# Reading a minibinder interface on a 4'-phosphopantetheinyl transferase

Target, the 4'-phosphopantetheinyl transferase from Paenibacillus: MMEIVLLKWDECTSYEDIDSLMDRFIPFVTPEKYKRLDRLRNREDLYCTVAADILARMLLCQTLKCSNNELVIHTHPFGKPYVEGDPVFFNISHAGAFIAVALDEAPIGIDIEQAGEWNMDVARLICSPRELELLANTNDSHARQELFFYIWTAKESVLKALGTGLSLPPSTFEIVQETAVPIQHNQLWNVDHNYVKQYVVPVTGYSMTVCAQHMEFAKQIEYITWEQLTHRFTKWVGSYKGEDENWLSWN

Starting minibinder, 63 residues: MVSEEDYEELMEILRRKFREYLEEIGLDDYEEDEDVLLMRFEFWMGLYELFMDALQEYVRRKR

Predicted complex (target, then binder):
Amino acid sequence: MMEIVLLKWDECTSYEDIDSLMDRFIPFVTPEKYKRLDRLRNREDLYCTVAADILARMLLCQTLKCSNNELVIHTHPFGKPYVEGDPVFFNISHAGAFIAVALDEAPIGIDIEQAGEWNMDVARLICSPRELELLANTNDSHARQELFFYIWTAKESVLKALGTGLSLPPSTFEIVQETAVPIQHNQLWNVDHNYVKQYVVPVTGYSMTVCAQHMEFAKQIEYITWEQLTHRFTKWVGSYKGEDENWLSWN
Amino acid sequence: MVSEEDYEELMEILRRKFREYLEEIGLDDYEEDEDVLLMRFEFWMGLYELFMDALQEYVRRKR
């Protein structure tokens, strides 16, 4: 069953409180990420990296009914993380104030973006001829921006579900009736049977789209705050007693 | 429709901007660290902004 969780950073928390919480999170972070955390110079990058990993791990451990140290995450050649043996599929995206995590029984992609400046010259590098025509025929500038970022996030979600990275040029397929459709045959990648659904983000100016390899999309997303993440983490850690706390020794 | 050559030019710009991003955040002093590369792609911070920046530079070069 598909699960989508959207975390919003609550800016009312002081940096001292967040830093203290990050210190609590770090021992539970994927070991490969932990080795790099002390080199991050941007505090928000650190917070996002740690929070995203913790949220994903808690959700995955709950789904798989395993402890954190039993959850082995690897990385595909183009950077997509995956759970060893594919017992469940997941994907992560971040933009602005939001971190999004999606889980499913089959490959899944999620992309969230804060709508910004765009133009038709950039769109020509991303969109199919049909998609460019749709943009050109949308006269309202706000609606046109929304359409562009829908197309963009939909295509990114497809690329992320496939795990291709940018080795599959987004202009070689198009989104038709919430379905990825090839324009050109690609010997390495096949977009067939990838479906997309756009979800409403509760803050204006964001676009979020999920790609799945079936049409049974989650009807609702779980929206959580920073405070709720902290509460769930505390309960999650409290469920480990004795021997399993040794995975903290990754430090 | 974007040619293979045009797409490769875009990707070369993206790779350069990615290196510049690494320098900006302080991760440029390691040689060939795959874990650092993994932190860069699609699932972390700023890849969308880097790609859009590369697209904008590519468009500017065509003039």
């Amino acid at each position: 069953m598909m699960e989508i969780v959207l975390l919003k950073w609550d800016e009312c928390t002081s940096y001292e409180d967040i830093d203290s919480l990050m210190d609590r999170f770090i021992p539970f972070v994927t070991p490969e990420k932990y080795k790099r955390l002390d080199r991050l110079r941007n505090r928000e990058d650190l917070y996002c990296t740690v929070a995203a990993d913790i949220l994903a791990r808690m959700l995955l451990c709950q789904t798989l009914k395993c402890s954190n140290n039993e959850l082995v995450i690897h990385t595909h050649p183009f950077g997509k993380p995956y759970v060893e043996g594919d017992p469940v599929f997941f994907n992560i995206s971040h933009a602005g104030a939001f971190i999004a995590v999606a889980l499913d029984e089959a490959p899944i992609g999620i992309d969230i973006e804060q709508a910004g400046e765009w133009n038709m010259d950039v769109a020509r590098l991303i969109c199919s001829p049909r998609e460019l025509e749709l943009l050109a025929n949308t006269n309202d500038s706000h609606a046109r921006q929304e359409l562009f970022f829908y197309i963009w996030t939909a295509k990114e979600s497809v690329l992320k579900a496939l795990g291709t990275g940018l080795s599959l040029p987004p202009s070689t397929f198009e989104i038709v009736q919430e379905t990825a459709v090839p324009i050109q045959h690609n010997q390495l990648w096949n977009v067939d049977h990838n479906y997309v659904k756009q979800y409403v983000v509760p803050v204006t100016g964001y676009s979020m789209t999920v790609c799945a390899q079936h049409m049974e999309f989650a009807k609702q997303i779980e929206y959580i705050t920073w405070e709720q993440l902290t509460h769930r983490f505390t309960k999650w850690v409290g469920s480990y007693k004795g021997e399993d706390e040794n995975w903290l020794s990754w430090n | 429709m974007v040619s293979e050559e045009d797409y490769e030019e875009l990707m070369e710009i993206l790779r350069r901007k990615f290196r510049e991003y690494l320098e900006e955040i302080g991760l440029d002093d390691y040689e060939e660290d795959e874990d650092v590369l993994l932190m860069r792609f699609e699932f972390w911070m700023g890849l969308y902004e880097l790609f859009m920046d590369a697209l904008q530079e590519y468009v500017r070069r065509k003039r």

The site has a largely hydrophobic side, where binder helix 3 lies against target V122, L125, I126 and W152, and helix 1 meets the target loop around L166. On the more charged side, binder helix 2 and the loop before it face target K33 and R39.

All structures and effects on binding here are computational calls, drawn from a model's assessment of the interface rather than from measurement. Each step mutates the binder and is compared with the best design so far, initially the starting sequence.

## Helix 3, helix 2 and the loop facing target R39

The first step is Y to F at position 48, and computed binding goes down sharply. In helix 3, Y48 rests against target E113, F149 and W152, while the mutant cannot be placed reliably. Only the hydroxyl is removed, so it probably matters, perhaps by suiting the acidic E113 beside those aromatic rings.

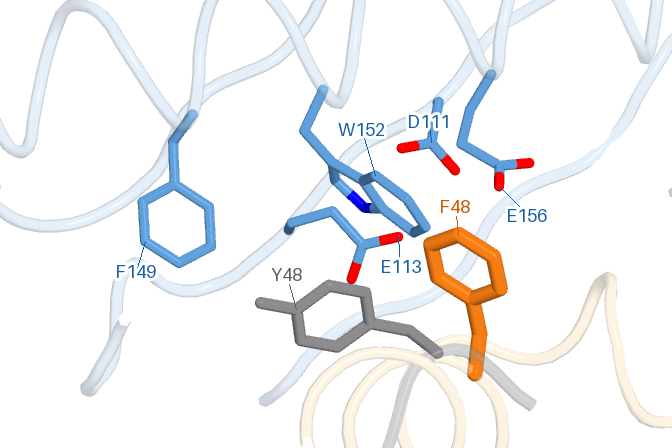
Y to F at position 48, overlaid on the earlier pose, with the old side chain gray, the new one orange, and target residues including E113, F149 and W152 blue. The close-ups each come from a single predicted structure, whose polar contacts are dashed; only those that persist from model to model count as bonds in the text.

L to T at position 38 is predicted to be very damaging. This helix 2 leucine has no consistent target contact, and the mutant has no dependable pose, so contacts do not explain it. A smaller, more polar residue might disturb the binder's own packing.

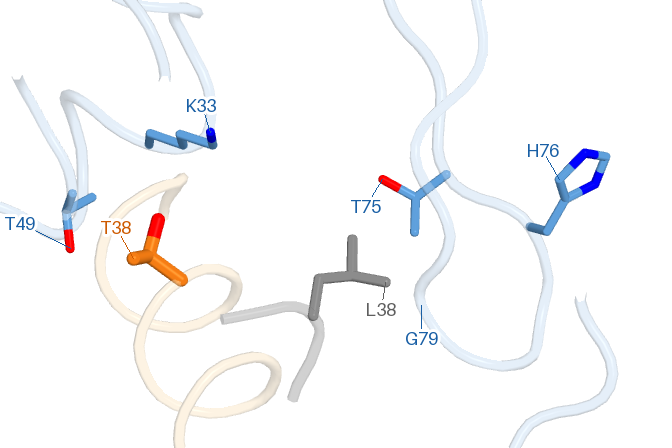
L to T at position 38, overlaid on the earlier pose, with target K33, T49 and T75.

D to E at position 29 underperforms badly in silico. From its loop, D29 forms a salt bridge with target R39, but with glutamate the binder's placement becomes uncertain. The charge is unchanged, which suggests that reach or loop geometry matters.

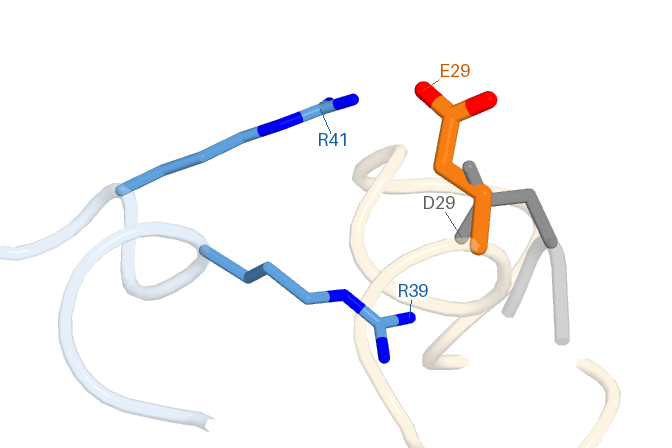
D to E at position 29, overlaid on the earlier pose, with target R39 and R41.

With G to R at position 26, computed binding falls steeply. The loop glycine only grazes target R39 and R41, and the mutant yields no trustworthy complex. Another arginine may be repelled here, or the loop may need glycine's backbone freedom.

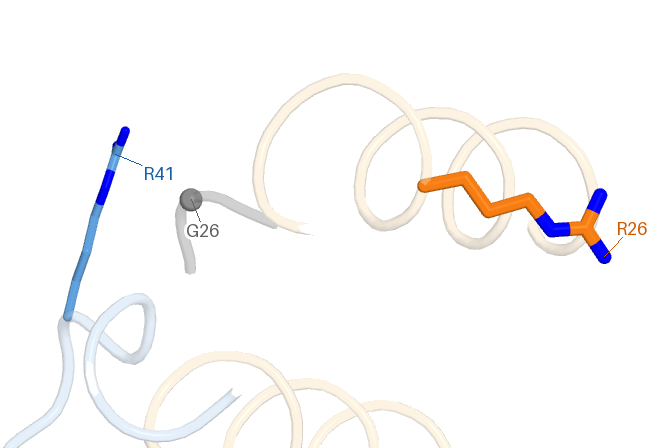
G to R at position 26, overlaid on the earlier pose, with target R41.

Q to E at position 56 is predicted to be strongly damaging. Q56 in helix 3 just brushes target V122, and there is no reliable mutant pose to inspect. A negative charge near target D121 is one possible cause.

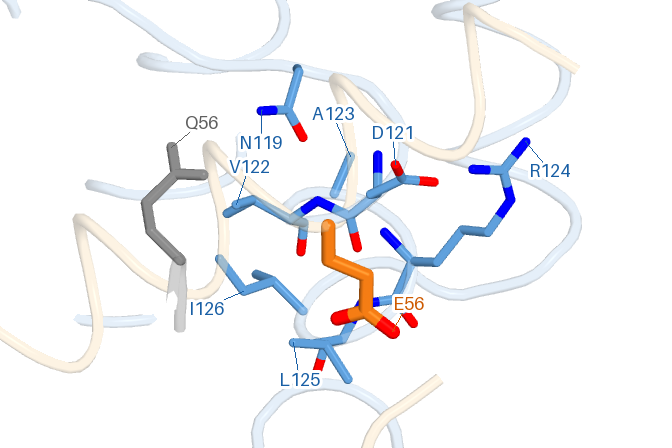
Q to E at position 56, overlaid on the earlier pose, with target N119, D121 and V122.

## Along helix 2

L to I at position 38 is predicted to be tolerated, and the starting sequence remains the best design so far. Isoleucine adds only a glancing touch on target L166. It is beta-branched like threonine, so the earlier loss more likely reflects reduced hydrophobic bulk than branching.

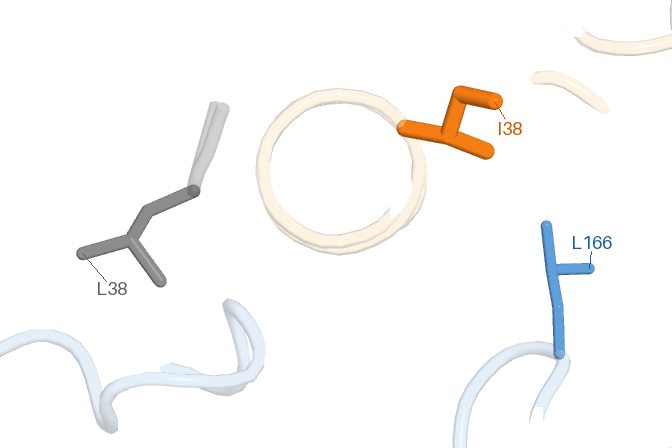
L to I at position 38, with the old binder overlaid on the new pose beside target L166.

W to E at position 44 makes computed binding go up. Tryptophan lies against target K33, and glutamate keeps that contact while adding a salt bridge to target R36. An acid seems a better match for this basic patch. E44 is carried forward in the best design so far.

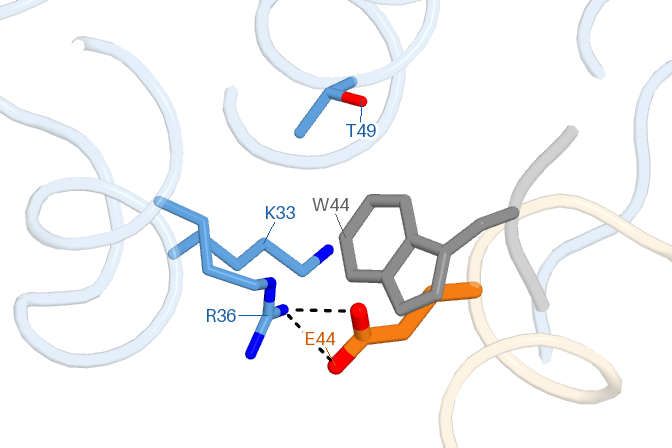
W to E at position 44, with target K33, R36 and T49.

E to Y at position 42 leaves computed binding about level. E42 contacts target G165 and L166 and hydrogen bonds to the L166 backbone, but sits near the like-charged target E156. Tyrosine hydrogen bonds to E156 instead and also reaches target K160, while binder M39 picks up target L166. Relieved repulsion may offset the lost backbone bond. E42 stays.

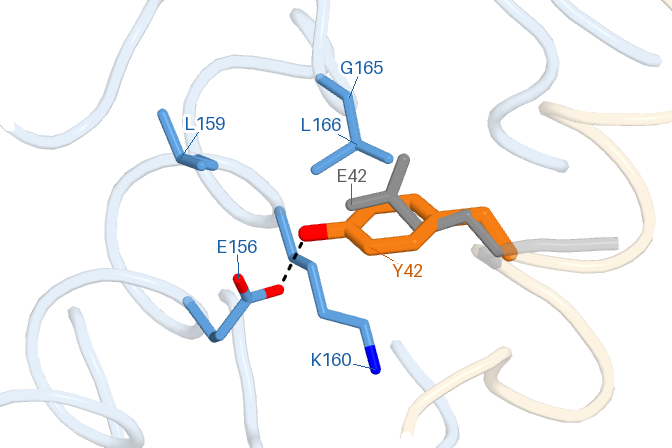
E to Y at position 42, with target E156, K160, G165 and L166.

## Around target V122 and L125

L to I at position 10 outperforms the best design so far by a wide margin in silico. Leucine in helix 1 has no stable target contact, whereas isoleucine meets target L125. Binder L47, M52 and Q56 also gain packing against target L166, I126 and V122 respectively, though binder M1 loses target Q184. The new shape may help helix 3 settle onto the hydrophobic surface. I10 is carried forward with E44.

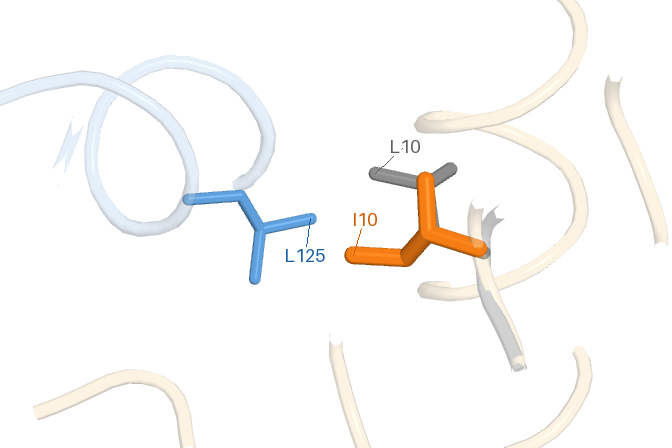
L to I at position 10, with target L125.

Q to F at position 56 is predicted to be tolerated, without a gain, so Q56 stays. The ring keeps glutamine's contact with target V122 and extends to target E117, W118 and N119. However, binder F51 and M52 both lose target I126, so packing at the edge may come at the expense of packing deeper in.

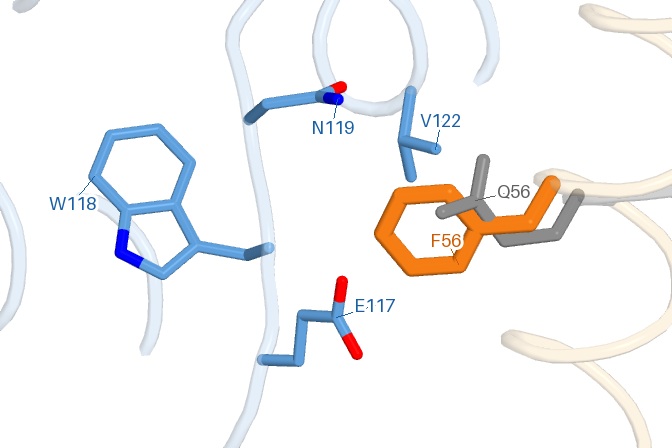
Q to F at position 56, with target E117, W118, N119 and V122.

## The end of helix 2

After M to S at position 45, computed binding is essentially unchanged. Methionine lies against target D45 and H94, with a backbone hydrogen bond to H94. Serine gives up D45 but hydrogen bonds with both target S93 and H94. Among other shifts, the binder F43 backbone gains a bond to target N91, while binder E44 loses its salt bridge. The gains and losses appear to cancel, and M45 is kept.

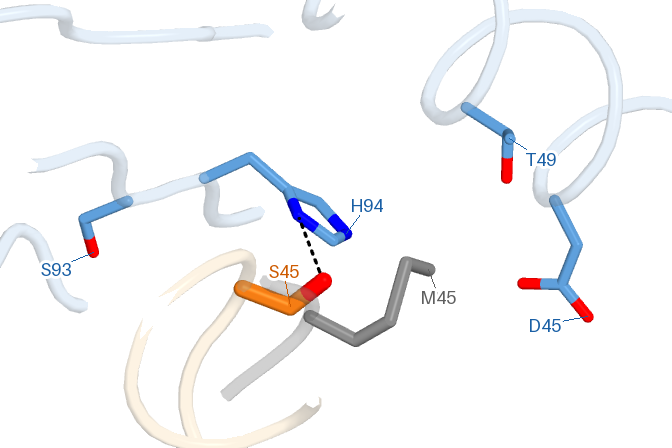
M to S at position 45, with target D45, S93 and H94.

E to M at position 44 underperforms in silico. Methionine still touches target K33 but cannot form the salt bridge with target R36. That loss is the likely cost, and a new contact between binder F43 and target G165 apparently does not repay it.

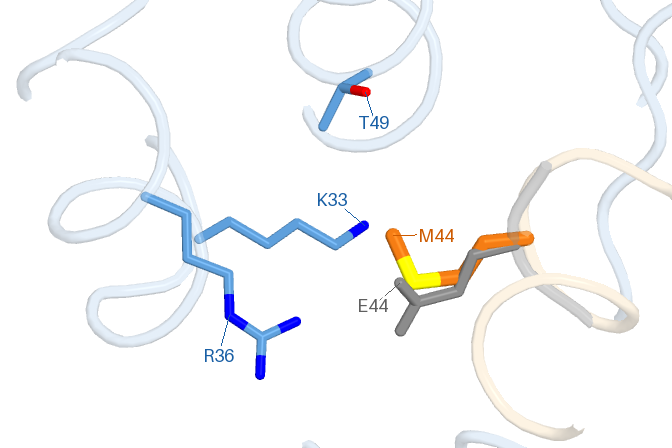
E to M at position 44, with target K33, R36 and T49.

## The edges of helices 3 and 1

V to K at position 59 is predicted to be damaging. Lysine keeps valine's contact with target D121 and adds a salt bridge to it. Despite some gains elsewhere, binder M52 and L55 lose target I126, and binder Q56 loses target V122. A charge pair at the rim is plausibly worth less than this hydrophobic packing along helix 3.

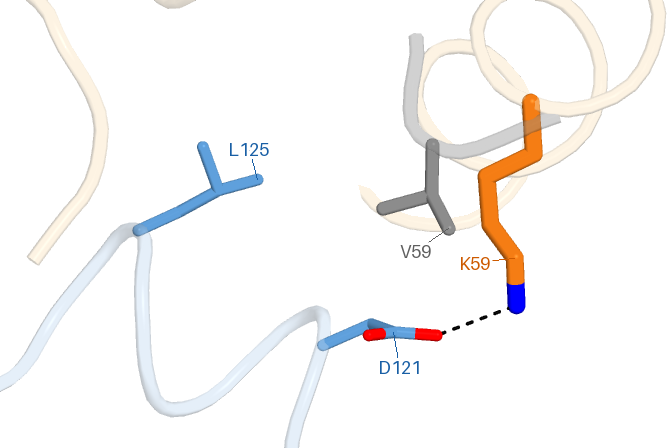
V to K at position 59, with target D121 and L125.

K to L at position 17 performs about equally in silico and is not kept. Neither residue engages the target consistently from this spot in helix 1, which may be why it matters little. The binder G26 backbone gains a hydrogen bond to target R39, with no evident benefit.

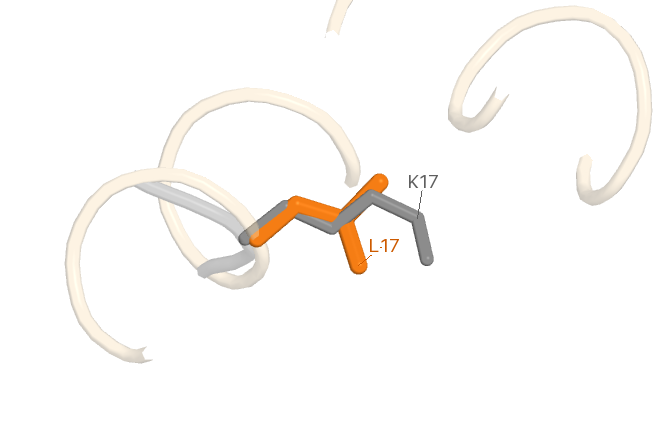
K to L at position 17, with no target residue near enough to draw.

## Facing target K80, K160 and K33

For F to Y at position 43, computed binding holds steady. In helix 2, F43 sits against target G79, K80, K160 and G163. Tyrosine keeps both lysines, trades the glycines for target P81, and hydrogen bonds to the K160 backbone, while binder F51 loses target I126. It looks like an even exchange, and F43 stays.

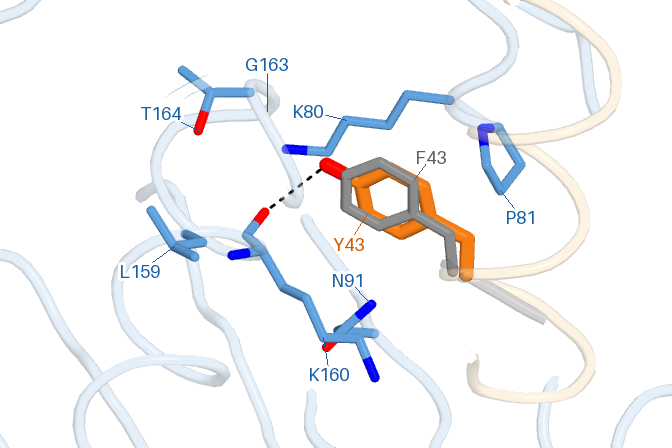
F to Y at position 43, with target K80, P81 and K160.

F to G at position 43 sends computed binding down. Without the ring, only faint contact with target I92 and K160 remains, and binder L47 comes away from target L166. The site seems to need bulk, and glycine may also loosen the helix.

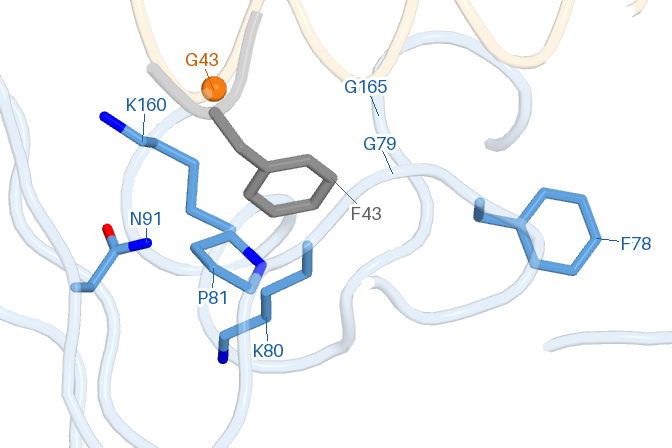
F to G at position 43, with target G79, K80, P81 and K160.

E to W at position 44 is predicted to be damaging. Restoring the starting residue gives contact with target K33, P81 and I92, but removes the salt bridge to target R36, and binder R40 loses target G79. Together with the methionine result, this suggests that charge counts for more than hydrophobic surface here.

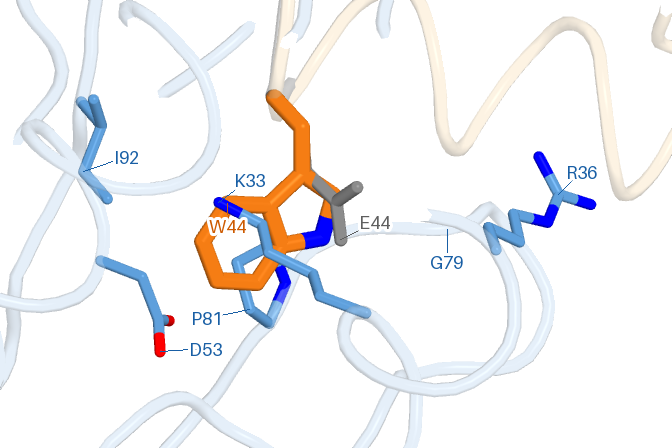
E to W at position 44, with target K33, R36, P81 and I92.

## The whole interface

The best design overall combines L to I at position 10 with W to E at position 44. It far outperforms the start in silico, and its interface is predicted with confidence.

Final sequence: MVSEEDYEEIMEILRRKFREYLEEIGLDDYEEDEDVLLMRFEFEMGLYELFMDALQEYVRRKR

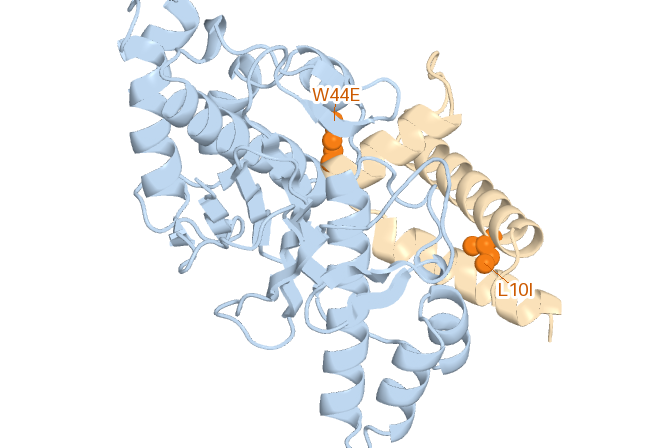
The final complex, with the target pale blue, the binder pale orange, and the changed side chains I10 and E44 as orange spheres.

On the hydrophobic side, the predictions favor isoleucine at binder position 10 against target L125, with binder F51, M52 and L55 together covering target V122, I126 and W152. They favor tyrosine over phenylalanine at position 48, either of those rings at 43, and leucine or isoleucine at 38. On the basic side they favor acids, specifically aspartate at 29 for target R39 and glutamate at 44 for target R36. Binder positions 17, 42, 45 and 56 each accept a quite different side chain without predicted gain.

The predictions argue against arginine at 26, glutamate at 29 or 56, threonine at 38, glycine at 43, hydrophobic residues at 44 and lysine at 59. Judge a new salt bridge or hydrogen bond by what happens to the rest of the interface, especially the packing around target V122, L125 and I126.